# Mutations in an antibody Fv against a Burkholderia GYD family protein

The binder covered a mainly helical surface of a Burkholderia GYD family protein, along with an adjoining loop and strand. All structures and binding effects described here were computed, and none was measured.

Target: MPAFVMLTRLSSDAVKTPGKLAELEHHAIHRLQKTCGPVEWVHNFALMGGYDYLDIFIAPDLDTAFKISAGMRTLGHASVEIFPAVDWKTFKALVATLG

Starting design: VH: EVQLLESGPELVRLGASVKVSCKASGYTYTNYYDYWVKQSHGKSLEWIGYIYSYDDFTSYNQKFKGKATLTVDKSSSTAFMHLNSLTSEDSAVYYCARLVFDLEGRIQGFYWGQGTSVTVSS VL: DIVMTQAAPSVPVTPGESVSISCRSSKSLDDGGFPAVVYWFLQRPGQSPQLLIYRHSNRASGVPDRFSGSGSGTAFTLRISKVEAEDVGVYYCMQDMDTPATFGGGTKLDVK

In silico complex, binder last:
């Protein structure tokens, strides 16, 4: 199943309630999973830069990943960038077939 | 198909604690949500909370924060609910329910246990 | 909290007739064009609830075609065409859009 990297930047309104920051994201994700179907989370990181969260997940298809991205945007709490990804070992195997 | 078997009836004293277990059998393709639901005698259903099996994320009804604690043991496919400081208002039937998805993200099922009767006596 | 209201606490019905059970939410469950997370359950006498409908209109596996769900916004309906004797019990709607998830008060289907 394909893997995805999601970078999340919370809205300024979400930052104004720091005690609820993690709850807001988690509620949004679980709300979307109940609508779109679940994903397999591989890593979940809080970041110290231009983005607030980095999440790596495996989804059954591209449509599920797009729905999660679109849903996070429409909830108004965050902006997201989502990238399809392969691990380094898989990437090396793929490019070896080009030579 | 998934089947849920809850622990048996409990008769407990005021102020005591109880831990209800909910063991699942059957195959699931994905992680799952375990819901806990209270049904007081002859009344409607009341959501206590859920736990997601991947990261143990919990969401509680505010009425039950401090009262209920939800856990899951993924290796045994068993969910647990711990109720503390029991009062007569905690006497009810308690259900576990497991929301399970198929590989396409559709609902495979929302399976319910048989219910655990908890009776709090003086 | 989102209140789910089932205005009819019971509905008498004769086998073979059709019935609709209503459920209204205290606020819109429309969420950016995504399906509302509304479930319908049947609790037969002495039994635990069982799933009939998920995401307001999708029939669960093994549920007969005579059961259908519909609705949007604040209004949701479970329709049972050609009611059978085994359909007796209490029907509950449930929303799982916002915390806390909430159930309707139930509608008893009294099959005569």

Binder residues are marked HC (heavy chain) or LC (light chain) and numbered sequentially along each chain; unmarked residues belong to the target. Each step was compared with the working design, the best so far, and its mutations were dropped unless noted as kept.

## CDR-L1 and CDR-H3

Relative to the starting design, HC Gly105 to Asn with LC Phe34 to Leu made a far better predicted binder, and both were kept. The leucine retained the ring's contact with Gly71 and traded Leu32, Thr35 and Cys36 for Leu75. HC Asn105 made no steady contact, although nearby HC Leu103 gained Met1 and Pro38. Either mutation may have driven the gain.

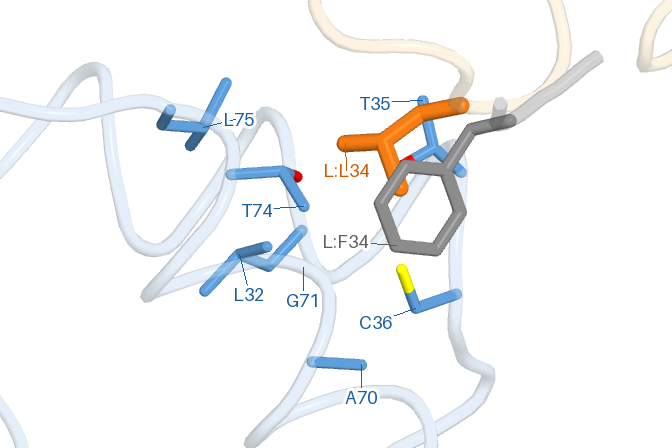
LC Phe34 to Leu near Thr35, Gly71 and Leu75, with the old side chain gray, the new one orange and target residues blue. Here and below, any dashes link polar atoms that lie close in one sampled model; the text goes by what most predictions agree on, which may be fewer bonds.

Under HC Ile107 to Val, predicted affinity hardly moved. The isoleucine had only grazed Pro38, so the shorter valine probably had little to lose.

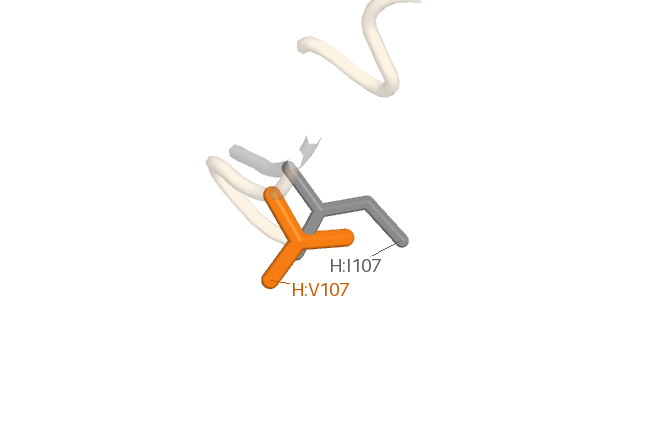
HC Ile107 to Val, with no target residue near enough to draw.

With HC Asp102 to Gly, modelled binding deteriorated sharply, and no reliable pose emerged. The aspartate's faint contact with Pro38 did not explain this; glycine may have made CDR-H3 too flexible.

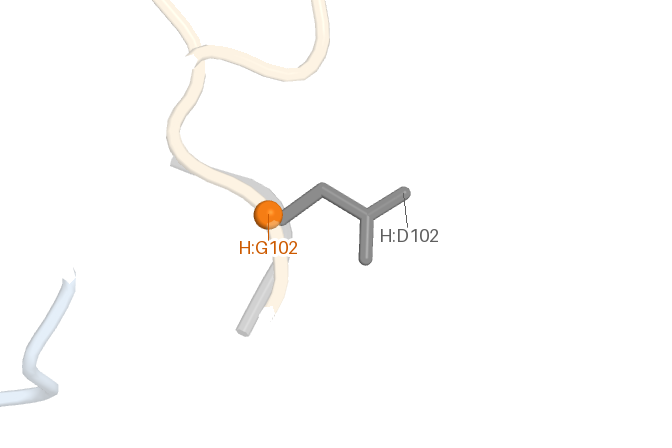
HC Asp102 to Gly, overlaid on the earlier pose, with no target residue near enough to draw.

HC Glu104 to Pro with LC Leu34 to Phe gave a poorer predicted binder. The proline lay against Met1 as the glutamate had, while the restored ring exchanged Leu75 for Cys36. Either that exchange or a stiffened CDR-H3 could have been responsible.

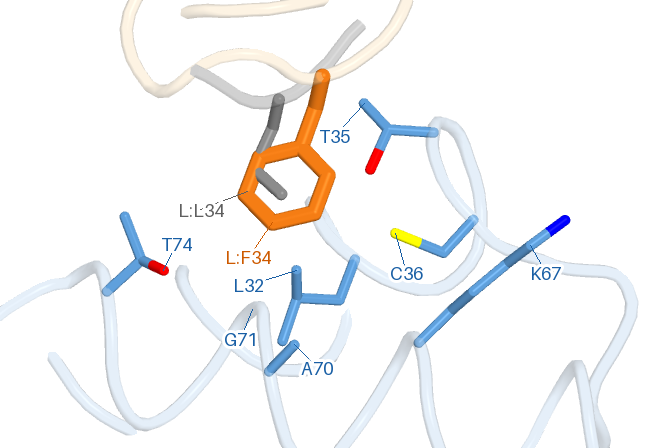
LC Leu34 to Phe near Thr35, Cys36 and Gly71.

## The light-chain loops and CDR-H2

Under LC Met97 to Asp, predicted affinity rose, and the mutation was kept. In CDR-L3, methionine had merely brushed Arg31, whereas aspartate formed a salt bridge with it. Pairing this positive charge on the helix was the likely benefit.

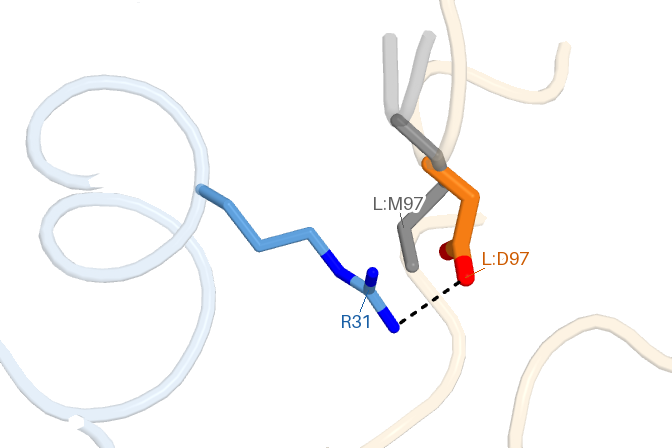
LC Met97 to Asp beside Arg31.

With HC Tyr54 to Trp and LC Leu34 to Met, computed binding weakened greatly. The tryptophan still met Trp41 and Asn44 on the strands, but the methionine left Arg31, Thr74 and Leu75 for Leu32, Cys36 and Gly71. The two effects could not be separated.

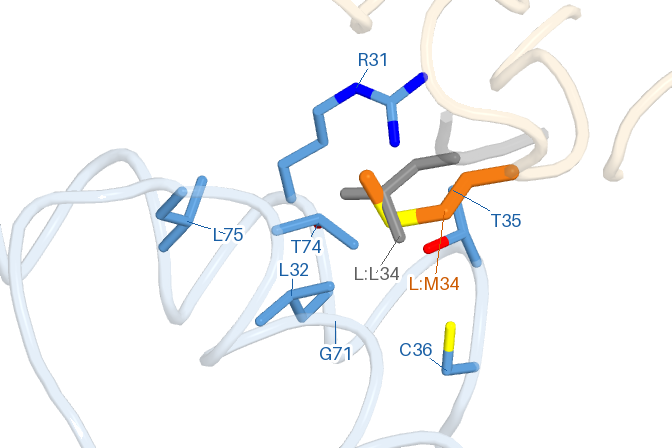
LC Leu34 to Met near Arg31, Cys36, Gly71 and Leu75.

HC Tyr50 to Arg with LC Gly32 to Arg made a poorer binder in the model. LC Arg32, replacing a glycine that skimmed Thr74, hydrogen-bonded to His77 and the Leu75 backbone. HC Arg50, however, gave up the tyrosine's packing on His30 and placed a positive charge near Lys34, a repulsion that may have outweighed those bonds.

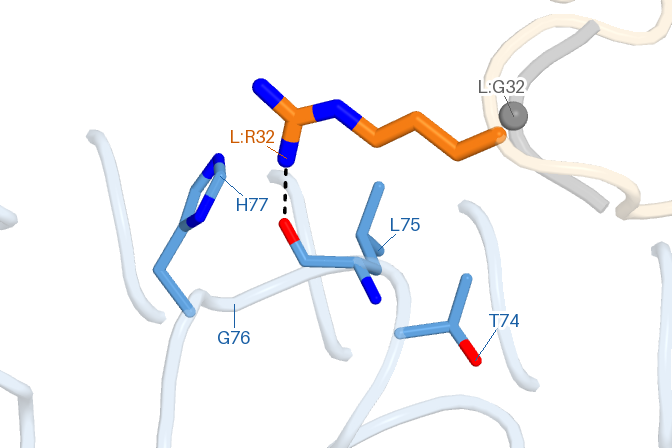
LC Gly32 to Arg near Thr74, Leu75 and His77.

Under HC Ser59 to Arg and LC Arg55 to Tyr, expected affinity fell steeply. HC Arg59 reached the Glu23 backbone, where serine had made no steady contact. LC Tyr55 preserved the packing on Thr35 and added a backbone hydrogen bond. These contacts did not account for the loss.

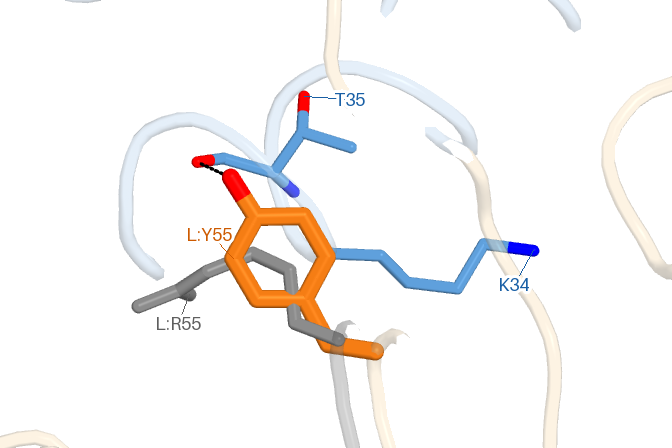
LC Arg55 to Tyr beside Lys34 and Thr35.

## The heavy-chain loops and CDR-L1

With HC Arg106 to Asn and LC Leu34 to Tyr, predicted binding deteriorated. The asparagine lost the arginine's packing on Pro60 and salt bridge to Asp61. The tyrosine hydrogen-bonded to Thr74 and the Ala70 and Gly71 backbone, but abandoned Arg31 and Leu75.

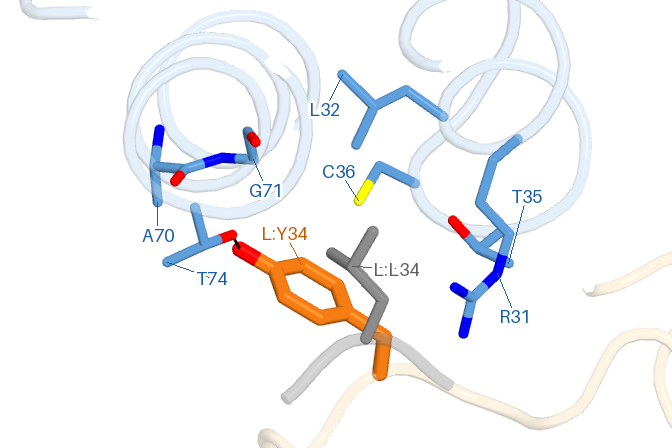
LC Leu34 to Tyr near Cys36, Ala70, Gly71 and Thr74.

HC Thr28 to Lys with HC Arg106 to Asn yielded a roughly equivalent predicted binder. Neither residue at HC position 28 held a contact, and the Asp61 bridge again disappeared. That bridge therefore seemed dispensable, pointing to LC Tyr34 as the previous step's liability.

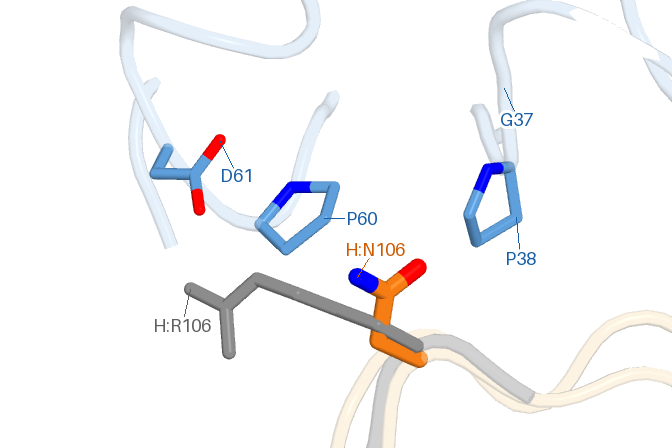
HC Arg106 to Asn near Pro38, Pro60 and Asp61.

Under HC Phe57 to Trp and HC Leu99 to Glu, modelled affinity rose, and both were kept. The larger ring added Ala22 to its packing on Glu23 and His26, while the glutamate turned a packing contact with Lys34 into a salt bridge. Broader coverage and charge pairing were both plausible contributors.

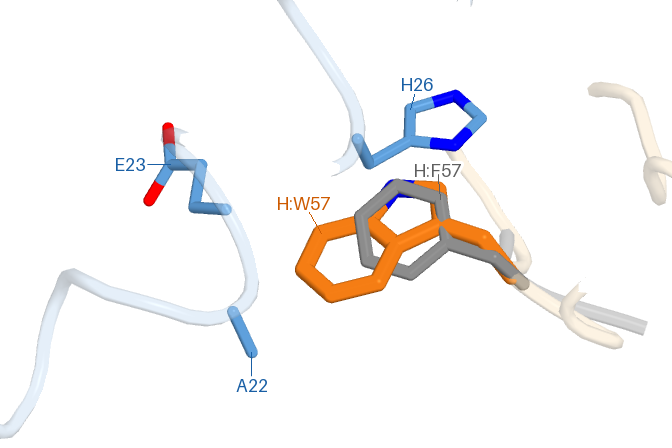
HC Phe57 to Trp against Ala22, Glu23 and His26.

With HC Leu103 to Phe and LC Tyr39 to Trp, predicted binding worsened markedly. The leucine had nestled among loop and strand residues, of which phenylalanine lost Glu40, Ala59 and Pro60. The tryptophan dropped the tyrosine's hydrogen bond to Lys34. Either site may have been too tight for a bulkier residue.

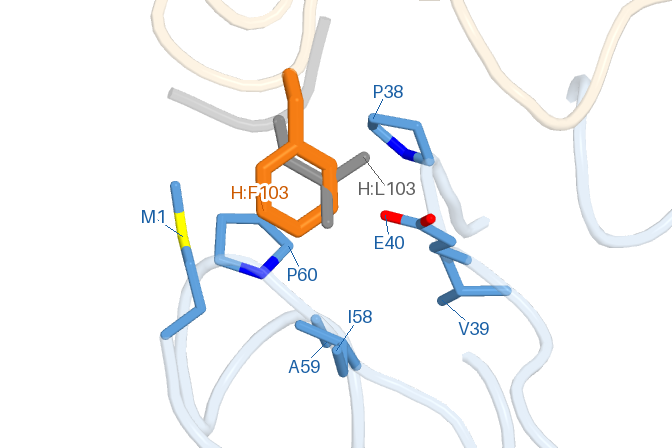
HC Leu103 to Phe among Met1, Pro38, Val39, Ile58 and Pro60.

## CDR-H2 and CDR-L3

HC Trp57 to Leu with LC Asp97 to Met produced a poorer predicted binder. The leucine reached only His26, giving up Ala22 and Glu23, and the methionine forfeited the Arg31 salt bridge. This agreed with the earlier gain from LC Asp97, though the lost packing may also have mattered.

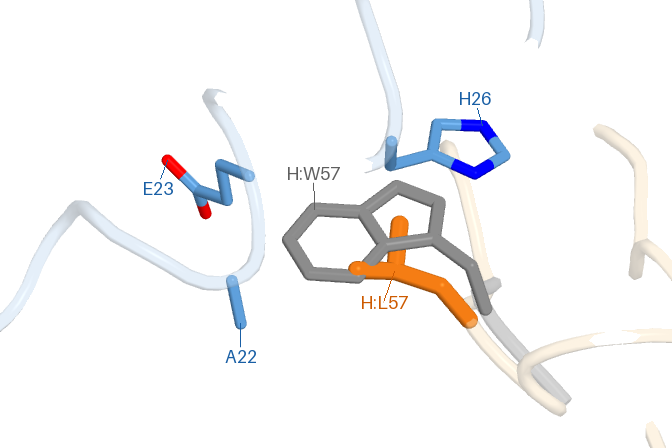
HC Trp57 to Leu near Ala22, Glu23 and His26.

Under HC Tyr54 to Lys and LC Asp96 to Glu, computed affinity dropped sharply. The lysine stayed on Trp41 and Val42 but lost the tyrosine's contacts with Ile29, His43 and Asn44. The glutamate retained the Lys34 salt bridge without the backbone hydrogen bond to His30. Losing the ring seemed the greater disturbance, but it was not tested alone.

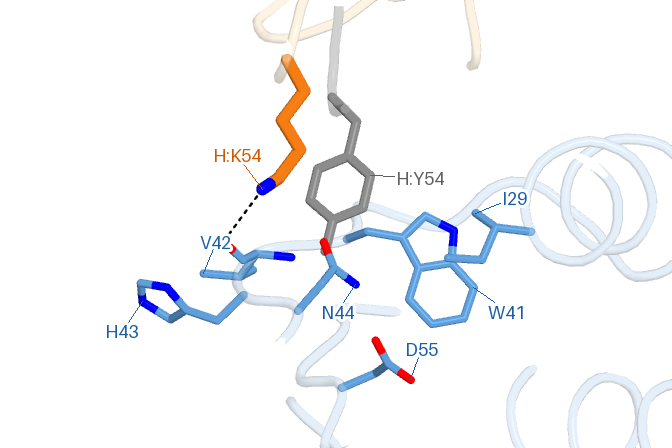
HC Tyr54 to Lys near Ile29, Trp41, Val42, His43 and Asn44.

With HC Tyr52 to Glu, modelled binding deteriorated. The glutamate hydrogen-bonded to His26 but lost the packing on Ile29 and Trp41 and the hydrogen bond to Gln33. This partly hydrophobic spot between helix and strand apparently suited a ring better than a carboxylate.

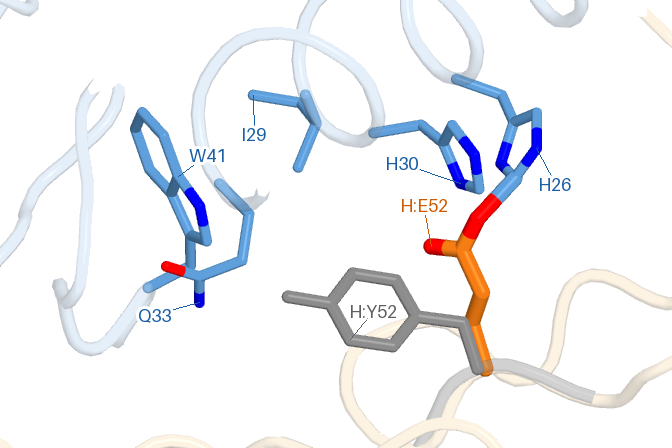
HC Tyr52 to Glu near His26, Ile29, Gln33 and Trp41.

## Around Lys34 and Thr35

HC Tyr35 to Gln with LC Pro35 to Asn made a far poorer predicted binder. The glutamine lost the tyrosine's hydrogen bond to Lys34, and the asparagine only grazed Thr35, on which proline had rested. Removing proline may also have loosened CDR-L1.

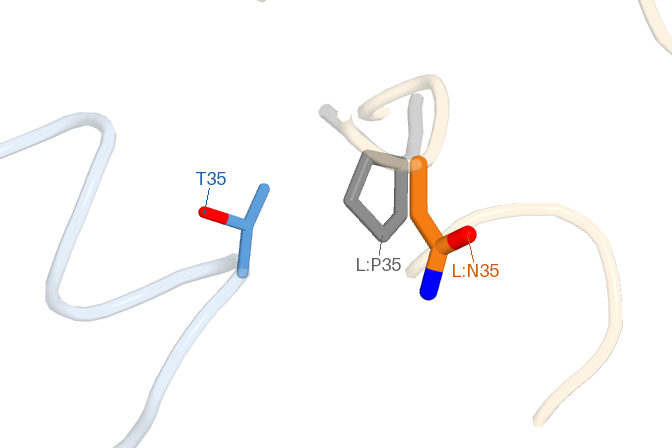
LC Pro35 to Asn beside Thr35.

Under LC Leu34 to Tyr and LC Asp96 to His, expected affinity fell heavily. The tyrosine again shifted from Arg31 and Leu75 toward Cys36 and Gly71. The histidine reduced the Lys34 salt bridge to a hydrogen bond, which probably added to the cost.

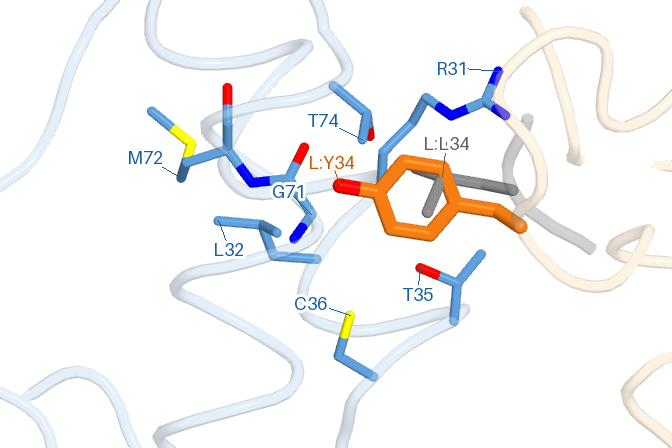
LC Leu34 to Tyr near Arg31, Thr35, Cys36 and Gly71.

With LC Leu34 to Trp alone, predicted binding weakened. The indole retained Thr35 and Leu75, gained Leu32 and Gly71 and hydrogen-bonded to Thr74, but lost Arg31. Like every other replacement for this leucine, it leaned toward a different set of residues, suggesting that a compact, branched shape fitted best between the helices.

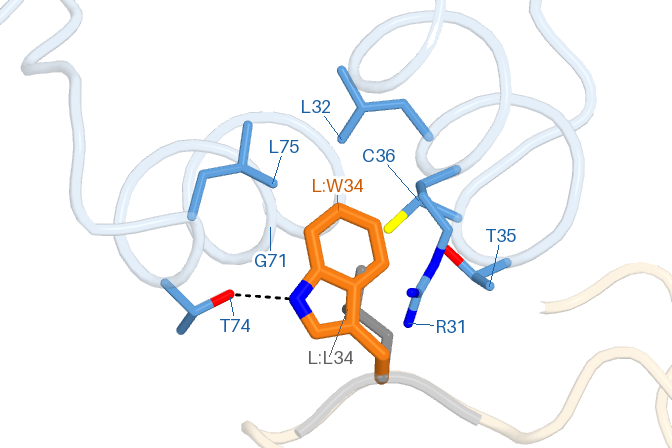
LC Leu34 to Trp near Arg31, Leu32, Thr35, Thr74 and Leu75.

## The interface as a whole

The best design carried HC Phe57 to Trp, HC Leu99 to Glu, HC Gly105 to Asn, LC Phe34 to Leu and LC Met97 to Asp. It was predicted to bind far better than the starting design, with a confidently modelled interface.

Final design: VH: EVQLLESGPELVRLGASVKVSCKASGYTYTNYYDYWVKQSHGKSLEWIGYIYSYDDWTSYNQKFKGKATLTVDKSSSTAFMHLNSLTSEDSAVYYCAREVFDLENRIQGFYWGQGTSVTVSS VL: DIVMTQAAPSVPVTPGESVSISCRSSKSLDDGGLPAVVYWFLQRPGQSPQLLIYRHSNRASGVPDRFSGSGSGTAFTLRISKVEAEDVGVYYCMQDDDTPATFGGGTKLDVK

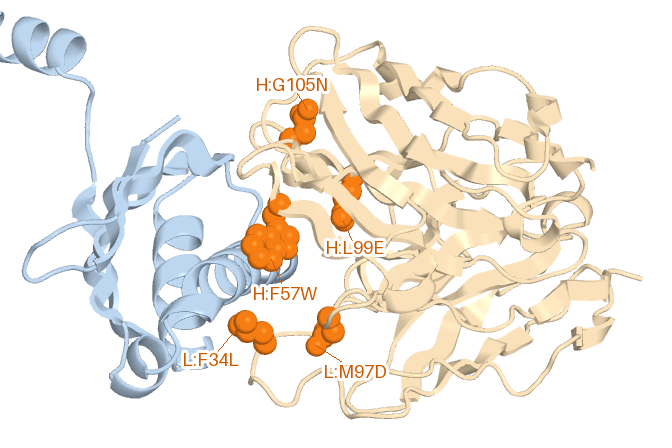
The final complex, with the target pale blue, the binder pale orange and side chains that differ from the start as orange spheres.

The predictions favored acidic partners for the helix's basic residues: LC Asp97 for Arg31, and HC Glu99 and LC Asp96 for Lys34, supported by hydrogen bonds from HC Tyr35 and LC Tyr39. They favored aromatic cover from Ala22 to His30 and onto Trp41, supplied by HC Tyr50, HC Tyr52, HC Tyr54 and HC Trp57. Leucine appeared to suit LC position 34, against Thr35 and Leu75, and HC position 103, against Pro38 and Ile58. Of these preferences, only those at HC position 52 and LC positions 34 and 97 were tested singly.

HC positions 28, 106 and 107 seemed tolerant. The predictions argued against positive charge near Lys34, charged replacements for the CDR-H2 tyrosines, larger residues at the two leucine sites and glycine at HC position 102.